Student: The target is a bacterial PIN domain-containing protein, with this sequence: MNGIADTGFLVAFAARRDRFFPWAHALAERVEEPLLTCEPVLAEAAFHLRNSALVLRMLETGLVRVAFAIESHQSRLTALAKRYADQAPDLADLCLIRLSELHPKLPVITVDGDFRVYRRNGREAIPVIMPPGR

The starting design is a 79-residue minibinder: RYRRRRRRALSADEINDLLFNTVVVDVFLLVRHDKDISKEDKREFFRGLREYFLSSDDPEELAQWGLRWLRERLRRRRR

Structure prediction before any mutation:
């Protein structure tokens, strides 16, 4: 399977005390191609893990691949930021919405139920994979 | 959502967790990319890894568990 990796998945995969650590490892076993992501997600993961080397290792080994350039999508990201201003989205959230527009068959893999409020291409629901009970 | 700023030094427990997490991820990724391990053996390894990290706090014991698993796997494949 393939997908788009949010910060919460990467943190859960790499932090044994994260409540979703077993779920993240079980899902990673099923991933056969690099999960797509963006640099803001990698920065957030490195910050929360306090371990930039480990995040760089995820890139090196092919767990994730950066598949997004913010400058190429500035206009669309600005429009999304304005549309969702009341949600106070992080830059990573905006990039993930746009990644989902660019890769419509790939789910966003997240632990954050709040991500469900976002839409792509106007009113279209974004496919997500979340831990059970979320 | 995670907060972005952390100012204090890591405690001894946090350092141990950081080392443990590094070993778990490295062991996972090394086995995933090993061409000589079958998909069935990888699934068995990852199941054992999950069972181990739910019950252990020691990164050196985790690394030694991984090495013992590989040695026993090789012994079983030899006939």
């Amino acid at each position: 399977m393939n997908g788009i990796a949010d910060t919460g998945f990467l943190v859960a995969f790499a932090a044994r005390r994260d409540r979703f650590f077993p779920w993240a490892h079980a899902l990673a076993e099923r991933v056969e191609e690099p999960l797509l992501t963006c640099e803001p997600v990698l920065a957030e993961a490195a910050f929360h893990l306090r371990n930039s080397a480990l995040v760089l290792r995820m890139l090196e080994t092919g767990l994730v691949r950066v598949a997004f350039a913010i400058e190429s999508h500035q206009s669309r990201l600005t429009a999304l930021a304005k549309r969702y201003a009341d949600q106070a989205p992080d830059l990573a959230d905006l990039c993930l919405i746009r990644l989902s527009e660019l890769h419509p068959k790939l789910p966003v893999i997240t632990v954050d139920g709040d991500f469900r409020v976002y839409r792509r291409n106007g009113r279209e629901a974004i496919p997500v994979i979340m831990p059970p009970g979320r | 959502r995670y907060r972005r700023r952390r100012r204090r030094a890591l405690s001894a427990d946090e350092i141990n967790d950081l080392l443990f997490n590094t070993v778990v991820v490295d062991v996972f990724l090394l086995v995933r990319h090993d061409k000589d391990i079958s998909k069935e053996d990888k699934r068995e390894f990852f199941r054992g890894l999950r069972e181990y990290f739910l019950s252990s706090d020691d990164p050196e014991e985790l690394a030694q568990w991984g090495l013992r698993w590989l040695r026993e796997r090789l012994r079983r494949r030899r006939r």

Where do the two meet?

Tutor: The structures and outcomes here are all computed rather than measured, so every statement about binding is a prediction. The binder's first helix lies across the target's Phe13, Ala14, Phe21 and Leu54, while its second helix reaches Phe21, Pro22, His25 and Glu29. Around this partly hydrophobic surface, the target carries positive charges at Arg16, Arg17, Arg50 and Arg57.

Student: With the starting design as the incumbent, what does F20Q do?

Tutor: It is predicted to diminish binding. Phe20, in the binder's first helix, rests against the target's Arg16. No reliable pose emerges with glutamine, so its contacts are unknown. A polar amide may be a poorer partner for the hydrocarbon stretch of arginine, but that is a tentative inference.

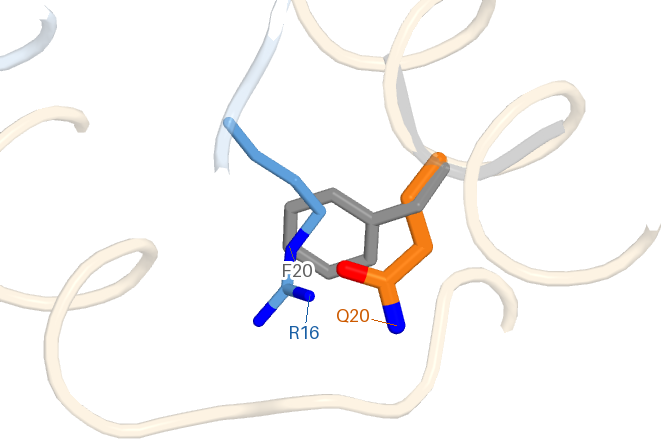
F20Q beside the target's Arg16, with the old side chain in gray, the new one in orange and the target's residues in blue. Throughout, dashed lines are the polar contacts of just the one model drawn; the discussion ignores those that don't recur across predictions.

Student: And F20M, at the same position?

Tutor: It comes out about level, so the incumbent stays. Methionine also lies against the target's Arg16, suggesting that a flexible nonpolar chain can stand in for the ring. Some contacts elsewhere lapse, including that of binder Leu18 with target Asn51, at no clear net cost.

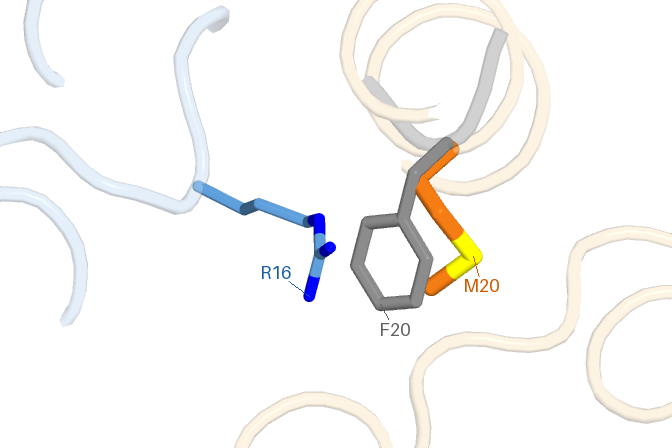
F20M beside the target's Arg16.

Student: What about R6N?

Tutor: The prediction is essentially unchanged. Position 6 is in the binder's arginine-rich opening loop, and neither arginine nor asparagine keeps a lasting hold on the target from there.

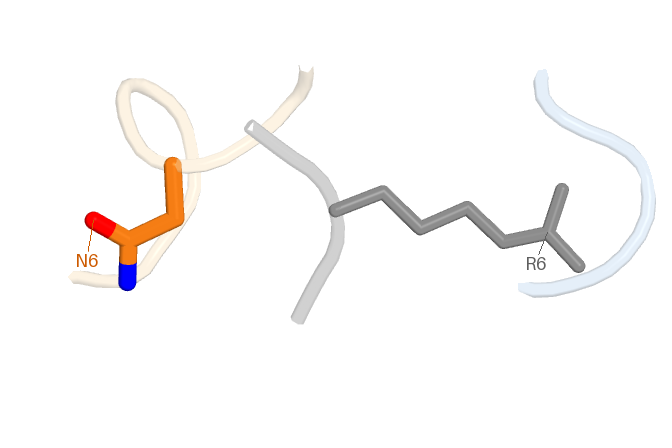
R6N, with the old binder laid onto the new pose and no target residue near enough to draw.

Student: How does R1F fare?

Tutor: It roughly ties with the incumbent. Neither residue settles against the target at this tip of the chain, so the ring presumably has no surface to bury itself on.

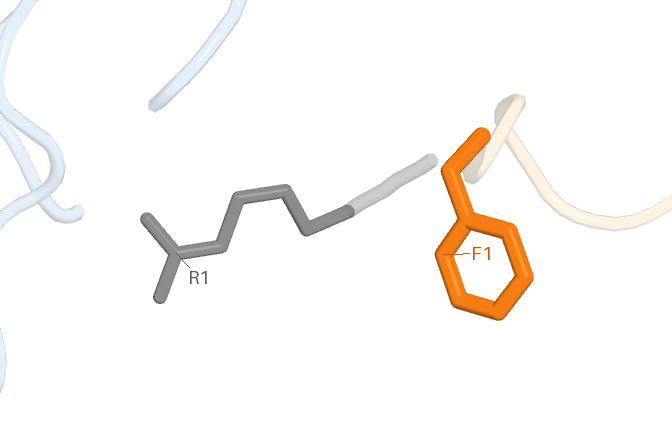
R1F, with the old binder overlaid on the new pose and the target too distant to draw.

Student: Suppose one design combines R4P, R32K and R50V?

Tutor: The modelled interaction stays about as strong. In the loop, Pro4 gives up a glancing contact with the target's Phe47. In the first helix, Lys32 keeps arginine's hydrogen bonds to the target backbone at Ala28, Glu29 and Val31, though it no longer leans on Glu29. In the second helix, valine removes the salt bridge from the binder's Arg50 to the target's Glu29. That bridge may be dispensable here, but simultaneous mutations can mask one another. None is kept.

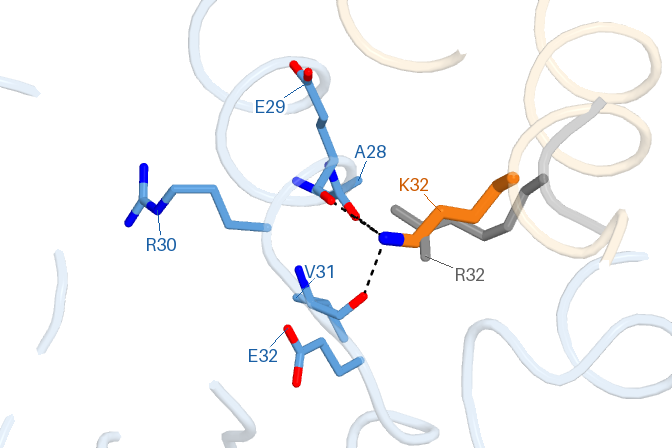
R32K with the target's Ala28, Glu29, Arg30, Val31 and Glu32.

Student: What happens with F53A?

Tutor: It is predicted to boost binding greatly, and this design becomes the incumbent. Phe53, in the second helix, presses against the target's Phe21, Pro22 and His25. Alanine retains the Phe21 contact and the hydrogen bond from its own backbone to the target's Arg16. Meanwhile, the binder's Phe28 gains contact with His25. A reasonable inference is that the ring at 53 crowds this spot, and a methyl group lets the helices seat more comfortably. A side chain can touch more of the target and still fit less well.

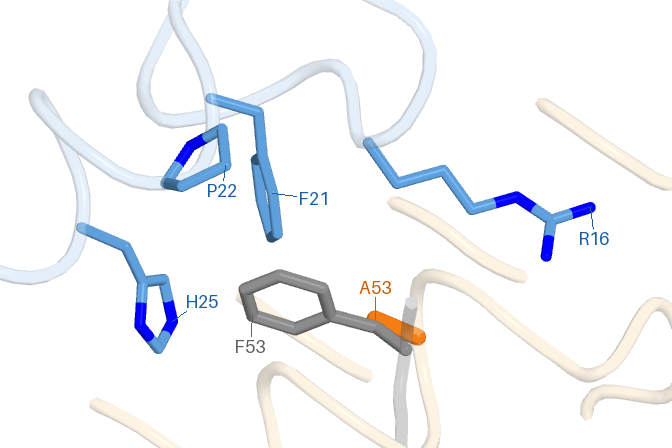
F53A with the target's Arg16, Phe21, Pro22 and His25.

Student: With Ala53 in place, what does F28L do?

Tutor: It comes out far behind in the prediction. From the first helix, Phe28 spans the target's Phe13, His25, Ala28 and Glu29, whereas leucine reaches only Phe13 and His25. A new salt bridge between binder Lys39 and target Glu32 does not make up the difference. This surface appears to need the breadth of an aromatic ring, and Phe28 stays.

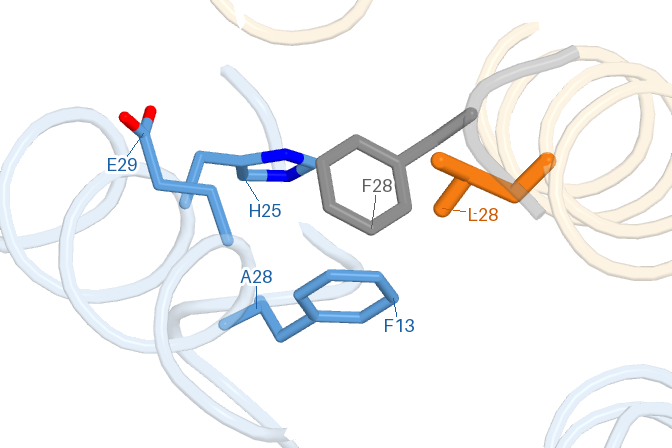
F28L with the target's Phe13, His25, Ala28 and Glu29.

Student: And the opposite exchange elsewhere, L18F?

Tutor: That is computed to be unfavorable. Leu18, in the first helix, only grazes the target's Arg50 and Asn51. Phenylalanine sits more firmly on Asn51, and binder Glu14 gains a salt bridge to target Arg50, but binder Arg7 loses its hydrogen bond to the backbone of target Phe47. The added bulk may disturb the binder's loop, though the contacts don't settle the cause.

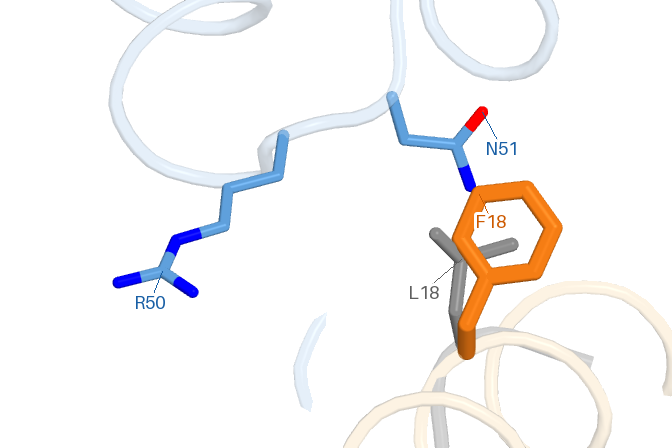
L18F near the target's Arg50 and Asn51.

Student: What does the prediction say about D17E?

Tutor: It shows little difference, and the mutation is set aside. Asp17, in the first helix, forms salt bridges with the target's Arg16 and Arg17. Glutamate preserves them and lays its longer chain against Arg17. Either length of acid seems able to reach these flexible partners.

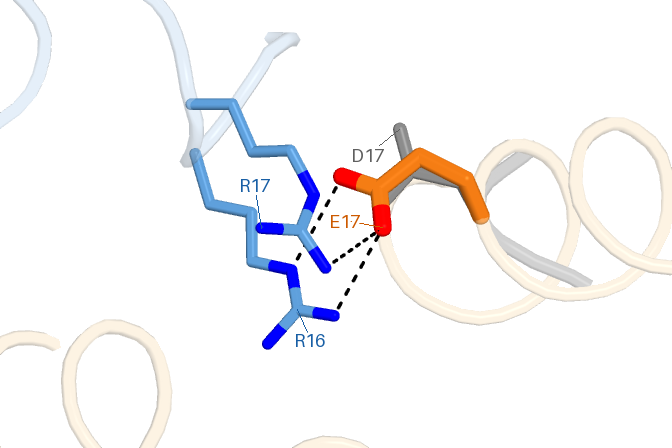
D17E with the target's Arg16 and Arg17.

Student: How about L10M?

Tutor: It is about equal by the score, so the incumbent holds. At this loop position, leucine and methionine both rest on the target's Arg50. Contacts gained elsewhere, such as binder Leu54 against target Phe21, bring no evident benefit.

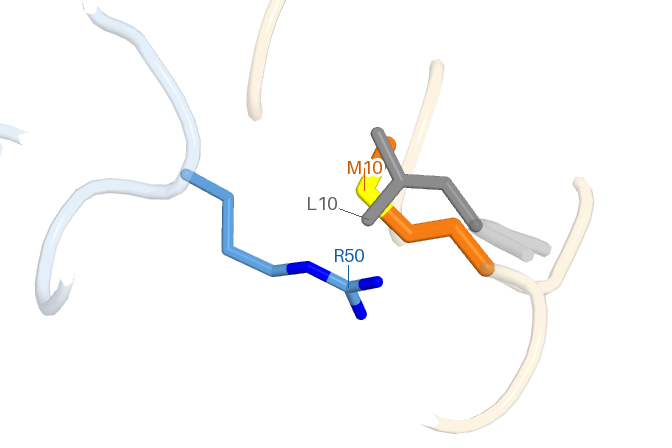
L10M beside the target's Arg50.

Student: What follows from N21P?

Tutor: The modelled interaction gets weaker. Asn21, in the first helix, nestles against the target's Ala14 and Ala15 and hydrogen-bonds to the backbone of Arg16. Proline keeps only the Ala14 contact. The binder's opening loop also loses contacts with the target's Phe47 and Arg50, while binder Arg32 and His33 pick up target Glu33. Proline cannot replace the amide's hydrogen bond and tends to bend helices, and either effect could contribute. Asn21 remains.

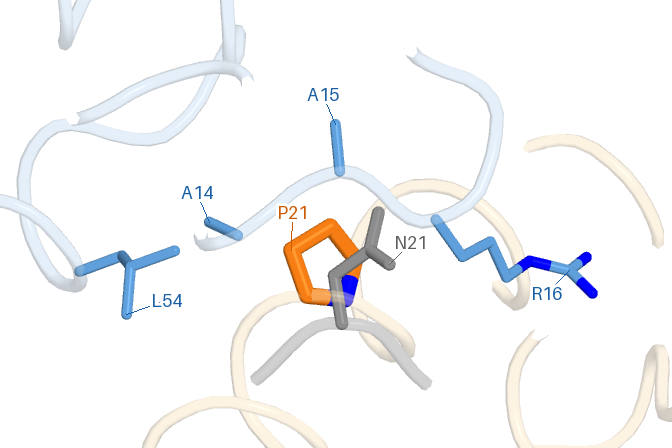
N21P with the target's Ala14, Ala15, Arg16 and Leu54.

Student: And R32H?

Tutor: It comes out ahead in the prediction and joins Ala53 in the incumbent. Just before this mutation, the binder's Arg32 holds the target through a hydrogen bond to the backbone of Val31. Histidine keeps that bond and also lies against the target's Glu29. Its compact ring may fit the end of that target helix more snugly than a long, mobile chain.

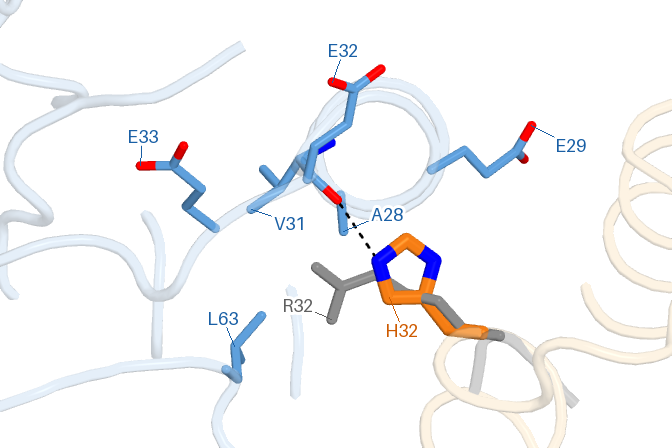
R32H among the target's Ala28, Glu29, Val31, Glu32, Glu33 and Leu63.

Student: On that design, what does V24S do?

Tutor: Predicted binding hardly moves. Val24, in the first helix, sits against the target's Phe21, while serine merely brushes His25. New contacts from the binder's Leu49 and Arg50 to the target's His25 may offset the lost packing. The incumbent keeps valine.

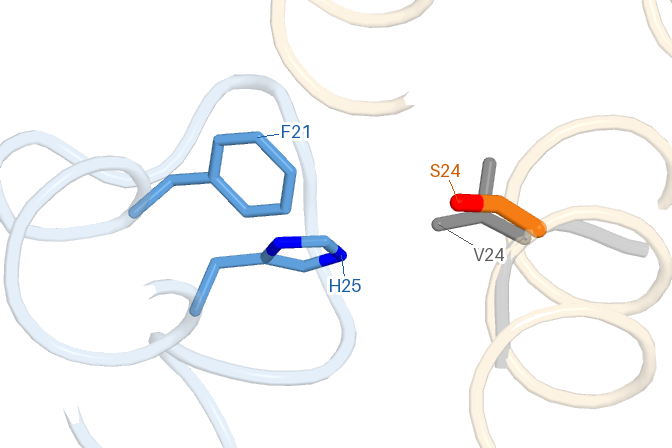
V24S with the target's Phe21 and His25.

Student: What about D17E, F20M and D26E together?

Tutor: This design is superior by the score and becomes the incumbent. All three mutations lie in the first helix. Glu17 maintains the salt bridges to the target's Arg16 and Arg17 and adds packing against Arg17. Met20 takes over the ring's contact with Arg16. Glu26 keeps aspartate's salt bridge to the target's Arg57 and now also lies along that side chain. Elsewhere, binder Glu14 pairs with target Arg50, and binder Arg7 no longer sits near that same positive charge, although it also lets go of target Phe47.

Student: Can the effect be assigned to D26E?

Tutor: No. D17E and F20M are each about neutral alone, but in earlier backgrounds, and D26E is never seen alone. Longer acids may combine charge pairing with closer packing, yet the credit belongs to the set.

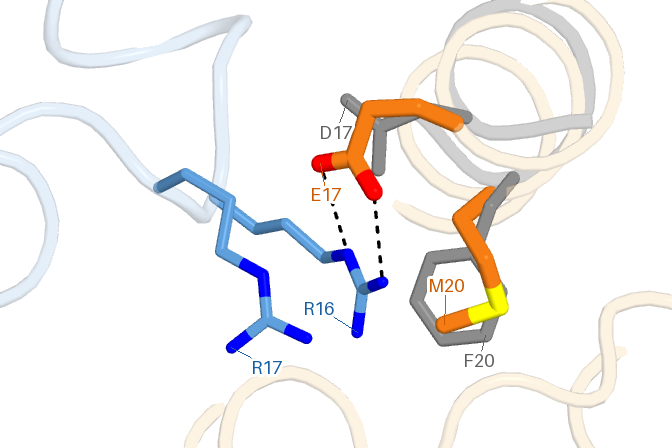
D17E and F20M with the target's Arg16 and Arg17.

Student: How does L10P compare?

Tutor: It is computed to be about neutral and is not kept. In the incumbent, Leu10 only skims the target's Arg50, and proline makes fuller contact. However, binder Arg7 returns to the vicinity of that arginine, where repulsion could cancel a gain. A loop probably accommodates proline more easily than the helix around position 21 does.

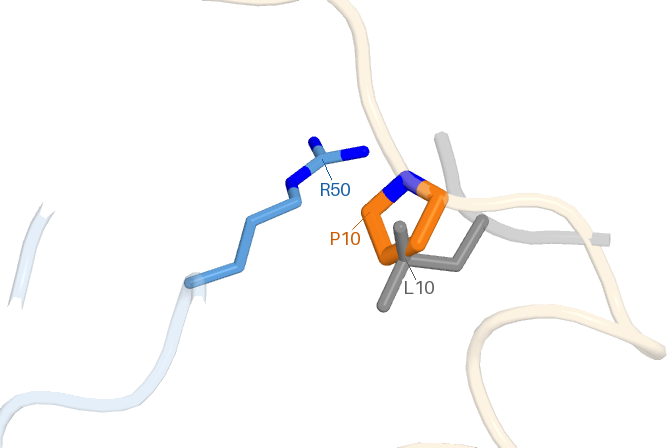
L10P beside the target's Arg50.

Student: And G48E?

Tutor: The modelled interaction is much the same. Position 48 is in the second helix, where neither glycine nor glutamate consistently reaches the target. Glutamate generally suits a helix better, but no advantage shows here, so the incumbent stands.

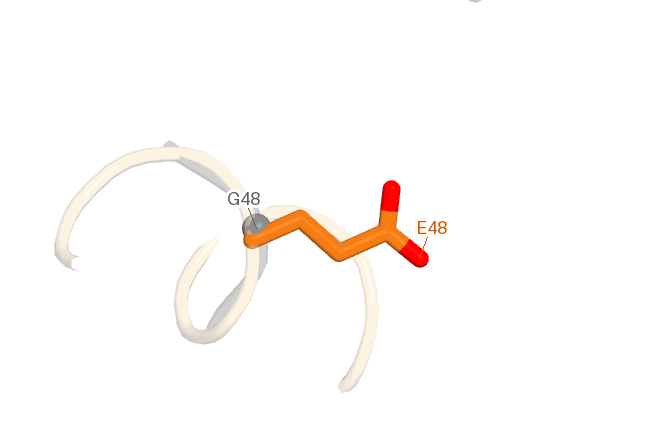
G48E, with no target residue close enough to draw.

Student: Which design is best overall?

Tutor: The one carrying F53A, R32H, D17E, F20M and D26E. It comes out far ahead of the start in the prediction, and its interface is modelled with confidence.

Its sequence is: RYRRRRRRALSADEINELLMNTVVVEVFLLVHHDKDISKEDKREFFRGLREYALSSDDPEELAQWGLRWLRERLRRRRR

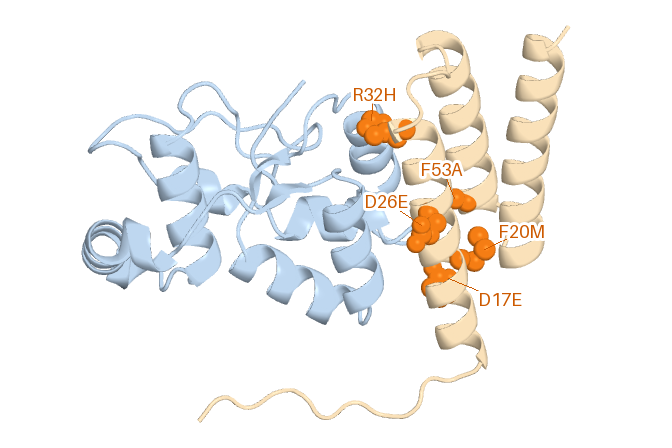
The whole final complex, with the target in pale blue, the binder in pale orange and the side chains that differ from the start as orange spheres.

Student: So what does this target want from a binder?

Tutor: The predictions favor a first helix with a hydrophobic center, notably an aromatic Phe28 spread over the target's Phe13, His25, Ala28 and Glu29. The binder's Val25 and Leu29 extend that surface, though no mutation tests them. They also favor side chains that hydrogen-bond to the target's backbone, with Asn21 reaching Arg16 and His32 reaching Val31.

Around that center, the preferred design meets the target's arginines with acids: Glu17 for Arg16 and Arg17, and Glu26 for Arg57, favored as a set with Met20. Binder position 20 does best nonpolar, as methionine or phenylalanine. In the second helix, position 53 does best small, with alanine against the target's Phe21.

The mutations tried in the opening loop and at positions 24 and 48 make little difference. What the predictions advise against is a bulky ring at 53 or 18, glutamine at 20, proline at 21, and trading the ring at 28 for leucine.